Ranking variants of a minibinder against ribosomal protein bL9

The target is large ribosomal subunit protein bL9 from Pseudothermotoga lettingae.

Target sequence: MKVVLLKDIPGIGKTGDMKEVKDGYARNFLIPRGLAKMATEGEIKRIRNEKILKEHKEDLTKKKSEEILKTLQKQIHKVPAKVGGGGKLFGALTSTNLSEILSKNSGVEIDKKWINMDKPLKETGLYDIEMRLPGGVRGTIKVEIVGEEKG

Starting binder sequence: STPAERFARREKARLKRLMKKILKTEGQLQAALDAGDRRRARRLKRRLRRLVRQLKRFVRENENTGVFTQELLQMLREQIAWSENDVLAQ

Co-folded model of the target and the binder:
Amino acid sequence: MKVVLLKDIPGIGKTGDMKEVKDGYARNFLIPRGLAKMATEGEIKRIRNEKILKEHKEDLTKKKSEEILKTLQKQIHKVPAKVGGGGKLFGALTSTNLSEILSKNSGVEIDKKWINMDKPLKETGLYDIEMRLPGGVRGTIKVEIVGEEKG
Amino acid sequence: STPAERFARREKARLKRLMKKILKTEGQLQAALDAGDRRRARRLKRRLRRLVRQLKRFVRENENTGVFTQELLQMLREQIAWSENDVLAQ
Repeated sequence: MKVVLLKDIPGIGKTGDMKEVKDGYARNFLIPRGLAKMATEGEIKRIRNEKILKEHKEDLTKKKSEEILKTLQKQIHKVPAKVGGGGKLFGALTSTNLSEILSKNSGVEIDKKWINMDKPLKETGLYDIEMRLPGGVRGTIKVEIVGEEKG
Repeated sequence: STPAERFARREKARLKRLMKKILKTEGQLQAALDAGDRRRARRLKRRLRRLVRQLKRFVRENENTGVFTQELLQMLREQIAWSENDVLAQ
């Protein structure tokens, strides 16, 4: 039986939740004590429709993320940086810096939270950077930090 | 977090887990009774009695801790009575 909870019930859920419970428990314990009510046909339909919409949104999110990742993977993203001796950067390349460059290069806004960097990059070179996009989409992109001479 | 907040969080999680086990065991017991599986039903009744004793102890331990409202504690006493008088008596 599907019921809507009228009270917070440990082990089942919170007020307003729709839950499936055993018929005897609902009819003989929960409902008589005002702890739950039978879910109406409208409430069941609304919750079913909300689930379908959520699943559709999740699918669209995944598809959008796959296209973004594919676009980012089409090029090696060159990052000019000022260097000192031995190829060391004066600063460090962070996920914030990289997100700005990727956004410019791809034409879409890249969230720095999608860039999985354990630590900022401090040297020139070619790097594979892990991306974790919405919808569970993962992959790597290529980033090359190139030294620029200061005049 | 404070020690009191950690204690409250632990007790709330403990209650949630215990209630889940009780409700699952009651459902399994009803299924065993419906199937005529008397040996399984006896085993599940022993498990349910043990869980109900744990819930009784939990309610006693928490009567004066301030973690749970008196309304909730009364609901748990009613759950205990349901388990003993309606479920276990089958």

Every complex described here is a computed model, and every binding outcome is a prediction drawn from such models rather than a measurement.

The first trial is M75R, in the binder's third helix. If this mutation goes ahead, the starting design is predicted to remain by far the better binder. M75 rests against the target's I9 and L35, whereas the arginine variant cannot be placed reliably on the target. A charged group is probably a poor partner for these two hydrophobic side chains, and methionine stays.

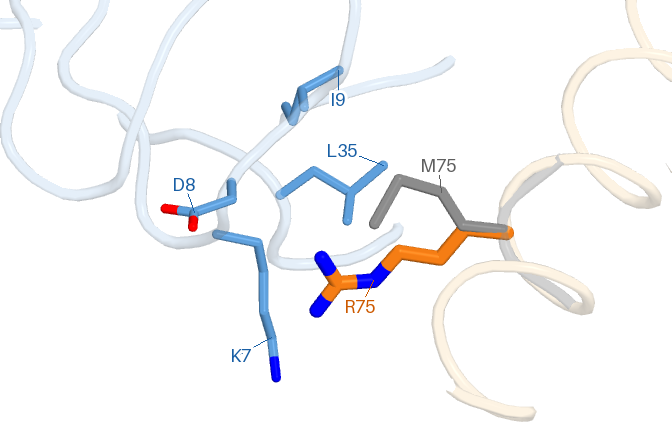
M75R overlaid on the earlier design's pose, with the old side chain in gray, the new one in orange, and target residues K7, D8, I9 and L35 in blue. The close-ups each come from a single predicted structure, whose polar contacts are dashed; the description keeps to bonds found in a majority of the models.

The second trial makes K16R in the first helix. As far as predicted binding goes, it is about neutral. Lysine only grazes the target's P10 and G11, and arginine only grazes G11. Exchanging one positive side chain for another at the rim seems to matter little, so K16 remains.

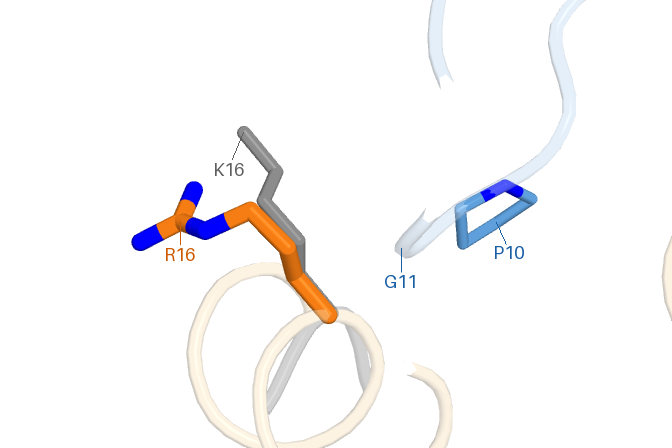
K16R beside target residues P10 and G11.

The third trial is M75I, and its predicted effect on binding is favorable. Methionine touches the target's I9 and L35, while isoleucine in this model sits against L35, and the binder's E78 gains packing against the target's R33. Isoleucine keeps the position hydrophobic and is less flexible, so it may cost less to hold in place. M75I is carried forward.

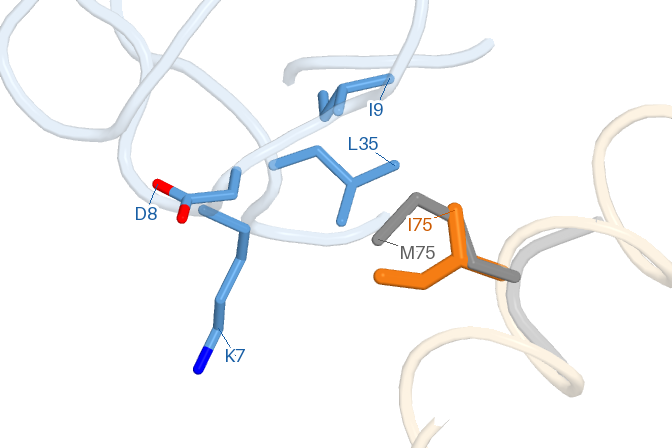
M75I with target residues K7, D8, I9 and L35.

When introduced into this new design in the fourth trial, W82Y improves predicted binding. Both rings reach from the third helix to Y25, N28 and F29 on a target helix. Tyrosine gives up tryptophan's contact with the target's G24, while the binder's E71 gains packing against the target's K7. These small shifts do not clearly explain the gain. Y82 joins I75 in the best design so far.

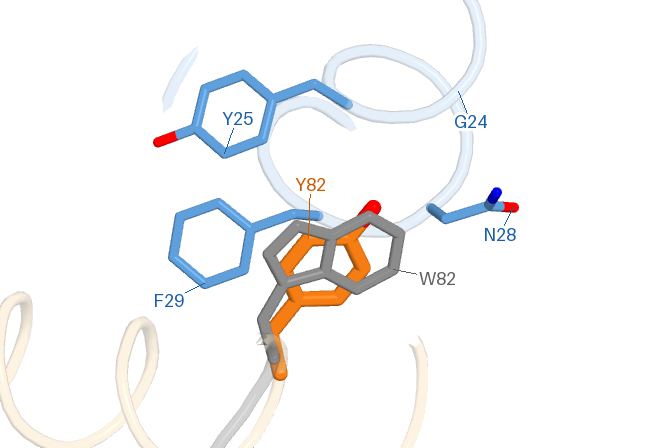
W82Y with target residues G24, Y25, N28 and F29.

The fifth trial is Q79A, also in the third helix. With it in place, the design is expected to bind far worse. Glutamine forms a hydrogen bond to the target's Y25 and lies against both Y25 and F29, whereas alanine keeps only the F29 contact. The binder's E71 and E78 also lose their packing against the target's K7 and F29, respectively. Q79 appears to anchor this helix, and it is retained.

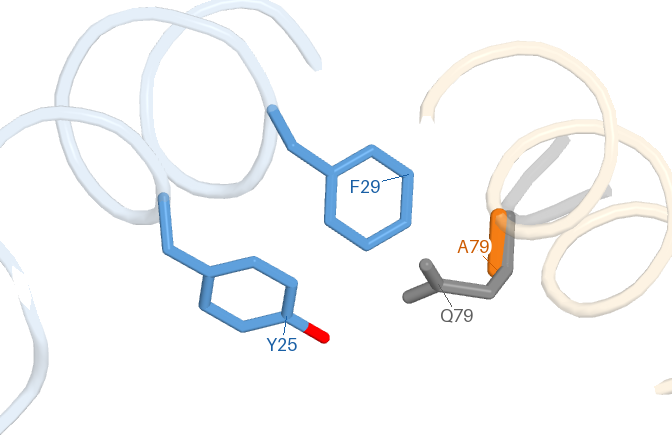
Q79A beside target residues Y25 and F29.

The sixth trial is Y82N. If it is adopted, predicted binding falls far below that of the best design so far. Tyrosine covers the target's Y25, N28 and F29, but with asparagine the model finds no dependable binding arrangement. A short polar amide probably cannot replace a broad ring against two aromatic neighbors. The mutation is dropped.

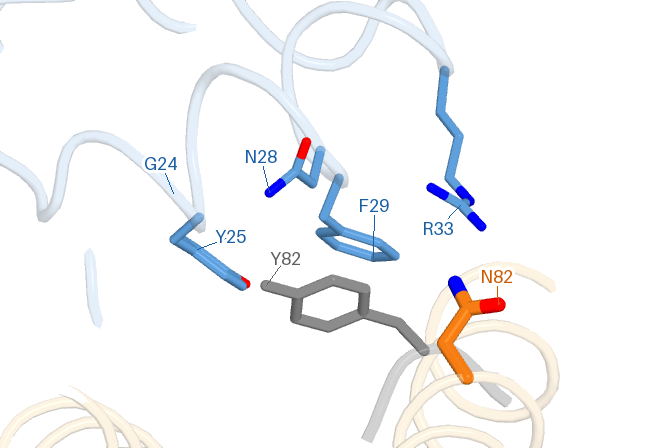
Y82N overlaid on the earlier design's pose, with target residues G24, Y25, N28, F29 and R33.

For predicted binding, the seventh trial's Y82I is strongly detrimental. Again the variant has no reliable placement, so there are no new contacts to compare with those of tyrosine. Since isoleucine is hydrophobic, the result suggests that oiliness alone is insufficient and that the ring's reach and flat shape matter. Y82 stays.

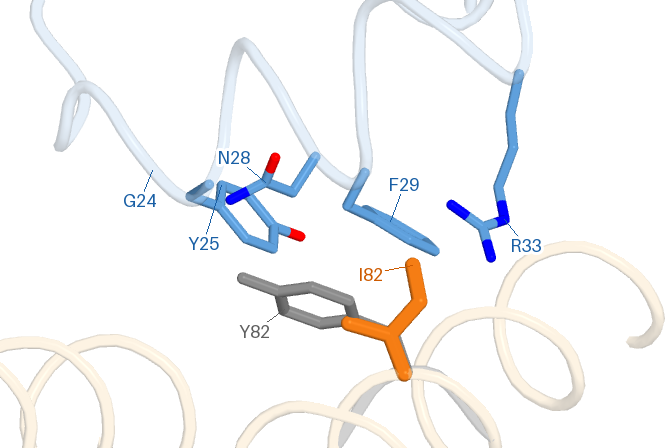
Y82I overlaid on the earlier design's pose, with target residues G24, Y25, N28, F29 and R33.

The eighth trial makes L15F in the first helix, and the computed effect on binding is severely unfavorable. Leucine leans on P10 in a target loop, while the phenylalanine variant yields no trustworthy complex. Aromatic rings often pair well with proline, but this site may lack room for one. Phenylalanine is not kept.

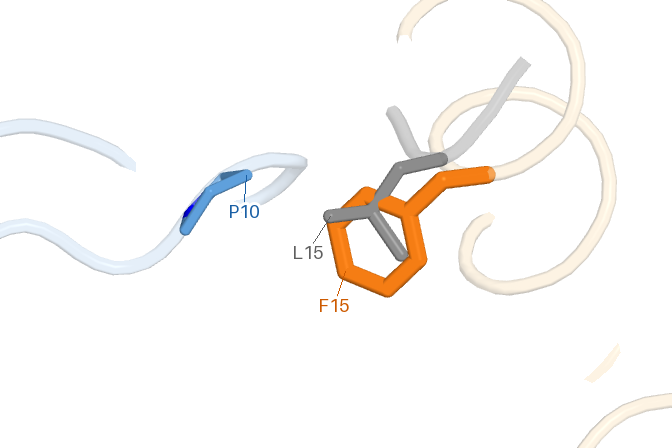
L15F beside target residue P10.

Introduced at the same position in the ninth trial, L15I improves modeled binding. Leucine and isoleucine both rest on the target's P10, so the contacts alone do not explain the difference. The two are the same size but branch at different carbons, which may give isoleucine a closer fit. I15 is carried forward with I75 and Y82.

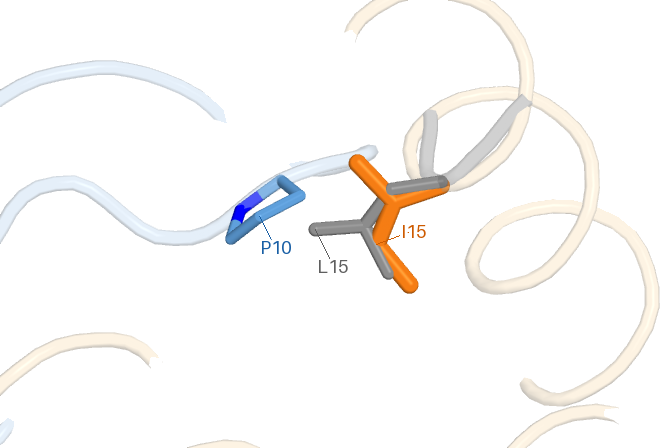
L15I beside target residue P10.

The tenth trial is L72Q, in the third helix, and with it the design is predicted to bind better. Glutamine keeps leucine's contact with the target's P10, but its neighbors shift. The binder's I15 now reaches the target's G11, and the binder's M19 moves from P10 to G11 and I12. Packing is lost between binder K20 and target G11, and between binder E71 and target K7. The benefit may come from this reseating of the target loop. Q72 becomes part of the best design so far.

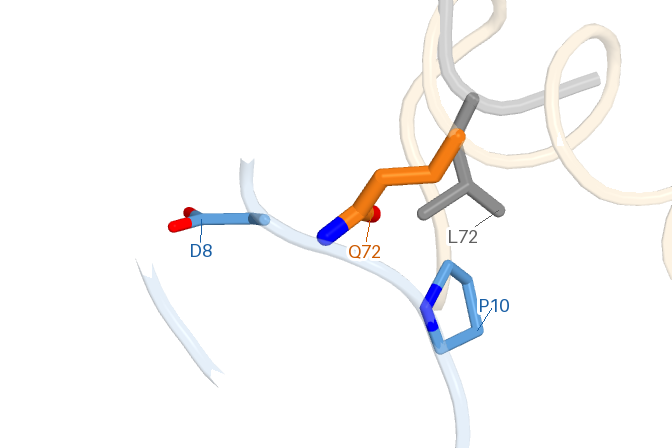
L72Q with target residues D8 and P10.

If Q72E goes ahead, as in the eleventh trial, the variant is expected to roughly match the best design so far. Glutamate still meets the target's P10 and adds contact with D8, but this brings two negative charges close together. The extra packing and the repulsion may offset each other. Q72 is retained.

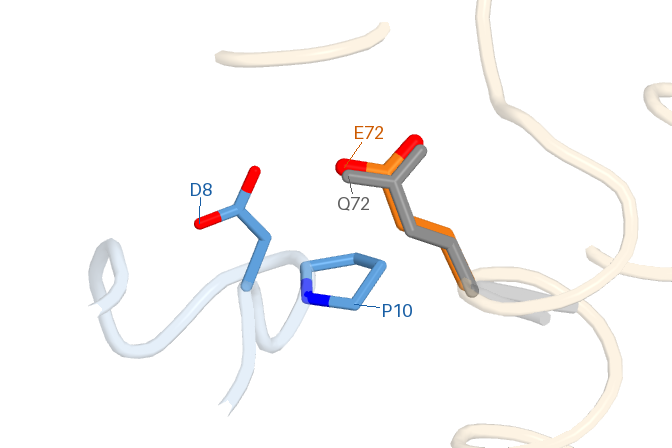
Q72E with target residues D8 and P10.

The twelfth trial is L76R, in the third helix. As far as predicted binding goes, it is detrimental. Leucine lies against the target's P10, and arginine keeps that contact while adding a hydrogen bond to the P10 backbone. However, the binder's L23 loses its packing with the target's I12. A new hydrogen bond may not repay the cost of fitting a long, charged side chain into the interface. L76 stays.

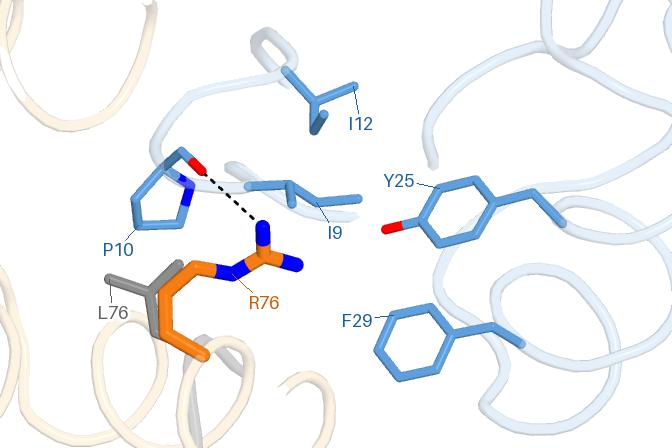
L76R with target residues I9, P10, I12, Y25 and F29.

The thirteenth trial, Y82W, restores the starting residue, and its predicted effect on binding is about neutral. Both rings engage the target's Y25, N28 and F29. Tyrosine ranks above tryptophan in the fourth trial, before positions 15 and 72 change, so its advantage seems to depend on the rest of the binder. Y82 is kept.

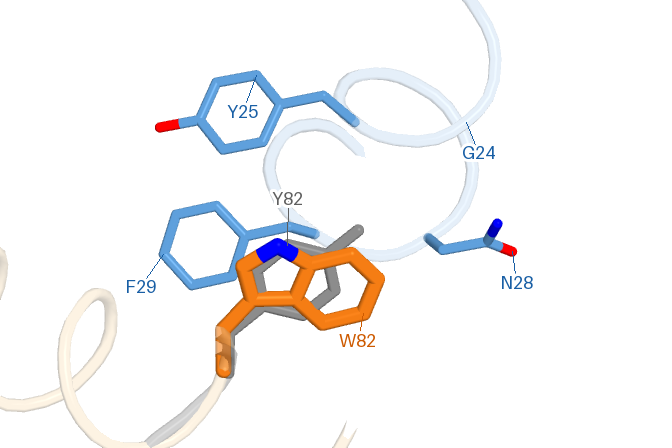
Y82W with target residues G24, Y25, N28 and F29.

When introduced in the fourteenth trial, Y82F leaves predicted binding essentially unchanged. Phenylalanine is tyrosine without the hydroxyl, and it meets the same target residues, Y25, N28 and F29. This points to the ring as the useful part of the side chain. With no gain from the swap, tyrosine remains.

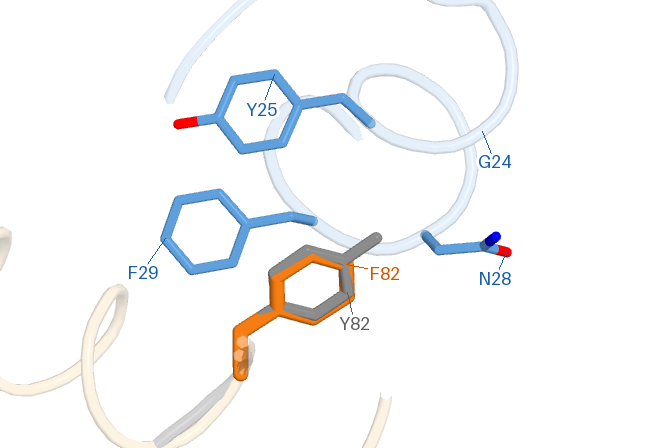
Y82F with target residues G24, Y25, N28 and F29.

The fifteenth trial is E78A, in the third helix. With it in place, the design is expected to bind about as well as before. E78 forms a salt bridge with the target's R33 in the starting design, but in the best design so far it simply rests against F29, as alanine also does. Its charge therefore seems dispensable here. The mutation is not carried forward.

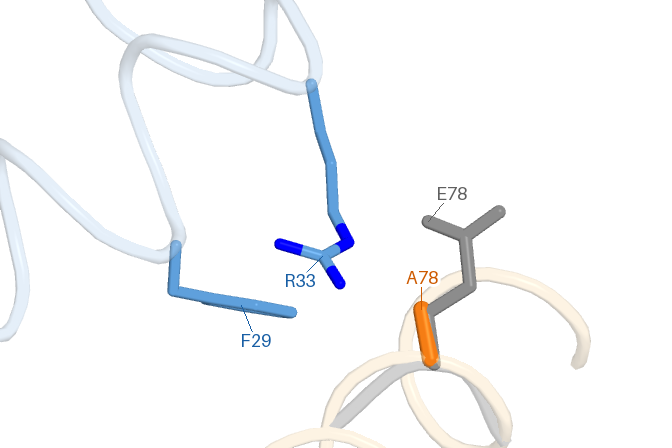
E78A beside target residues F29 and R33.

The sixteenth trial repeats Y82I, now alongside I15 and Q72. If it goes ahead, the best design so far is predicted to be much the stronger binder. Isoleucine touches the target's F29 and R33 but loses tyrosine's contacts with Y25 and N28, and the binder's L23 no longer packs with the target's I12. This again suggests that a ring is needed to span the patch, and Y82 stays.

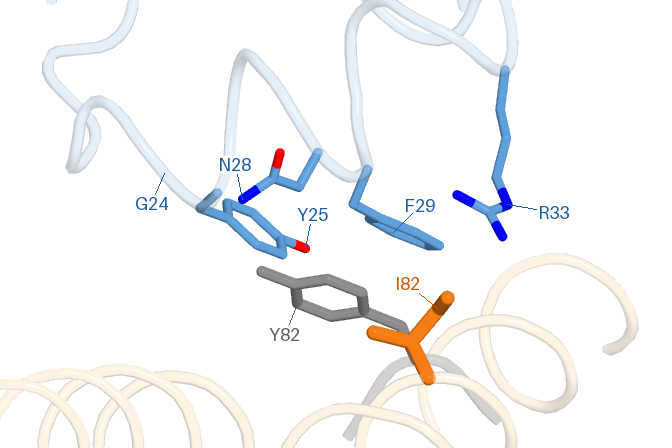
Y82I with target residues G24, Y25, N28, F29 and R33.

The best design overall carries L15I, L72Q, M75I and W82Y. It is predicted to bind far better than the starting design, and its interface is modeled with confidence.

Final binder sequence: STPAERFARREKARIKRLMKKILKTEGQLQAALDAGDRRRARRLKRRLRRLVRQLKRFVRENENTGVFTQEQLQILREQIAYSENDVLAQ

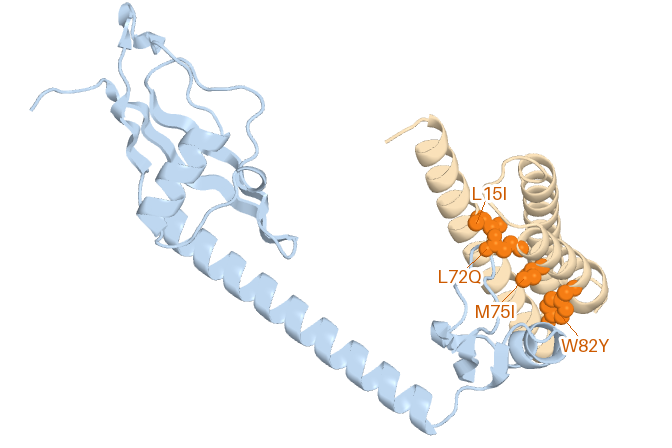
The whole final complex, with the target in pale blue, the binder in pale orange, and the side chains that differ from the start as orange spheres.

The predictions favor a binder that holds two neighboring parts of this target. Against the target helix bearing Y25, N28 and F29, they favor an aromatic ring at binder position 82, where tyrosine, phenylalanine and tryptophan do about equally well in the final design. They also favor glutamine at 79, with its hydrogen bond to Y25.

Around the target loop from I9 to I12 and nearby L35, they favor compact hydrophobic side chains, with isoleucine at binder positions 15 and 75 and leucine at 76. Position 72 does better with a polar residue, either glutamine or glutamate. The binder's M19, L23 and F68 also line this loop, and its E71 forms a salt bridge with the target's K7, though no trial varies them. Binder positions 16 and 78 tolerate the mutations tried.

The predictions disfavor arginine at binder positions 75 and 76, a bulky phenylalanine at 15, trimming Q79 to alanine, and replacing the ring at 82 with a smaller side chain, whether polar or hydrophobic.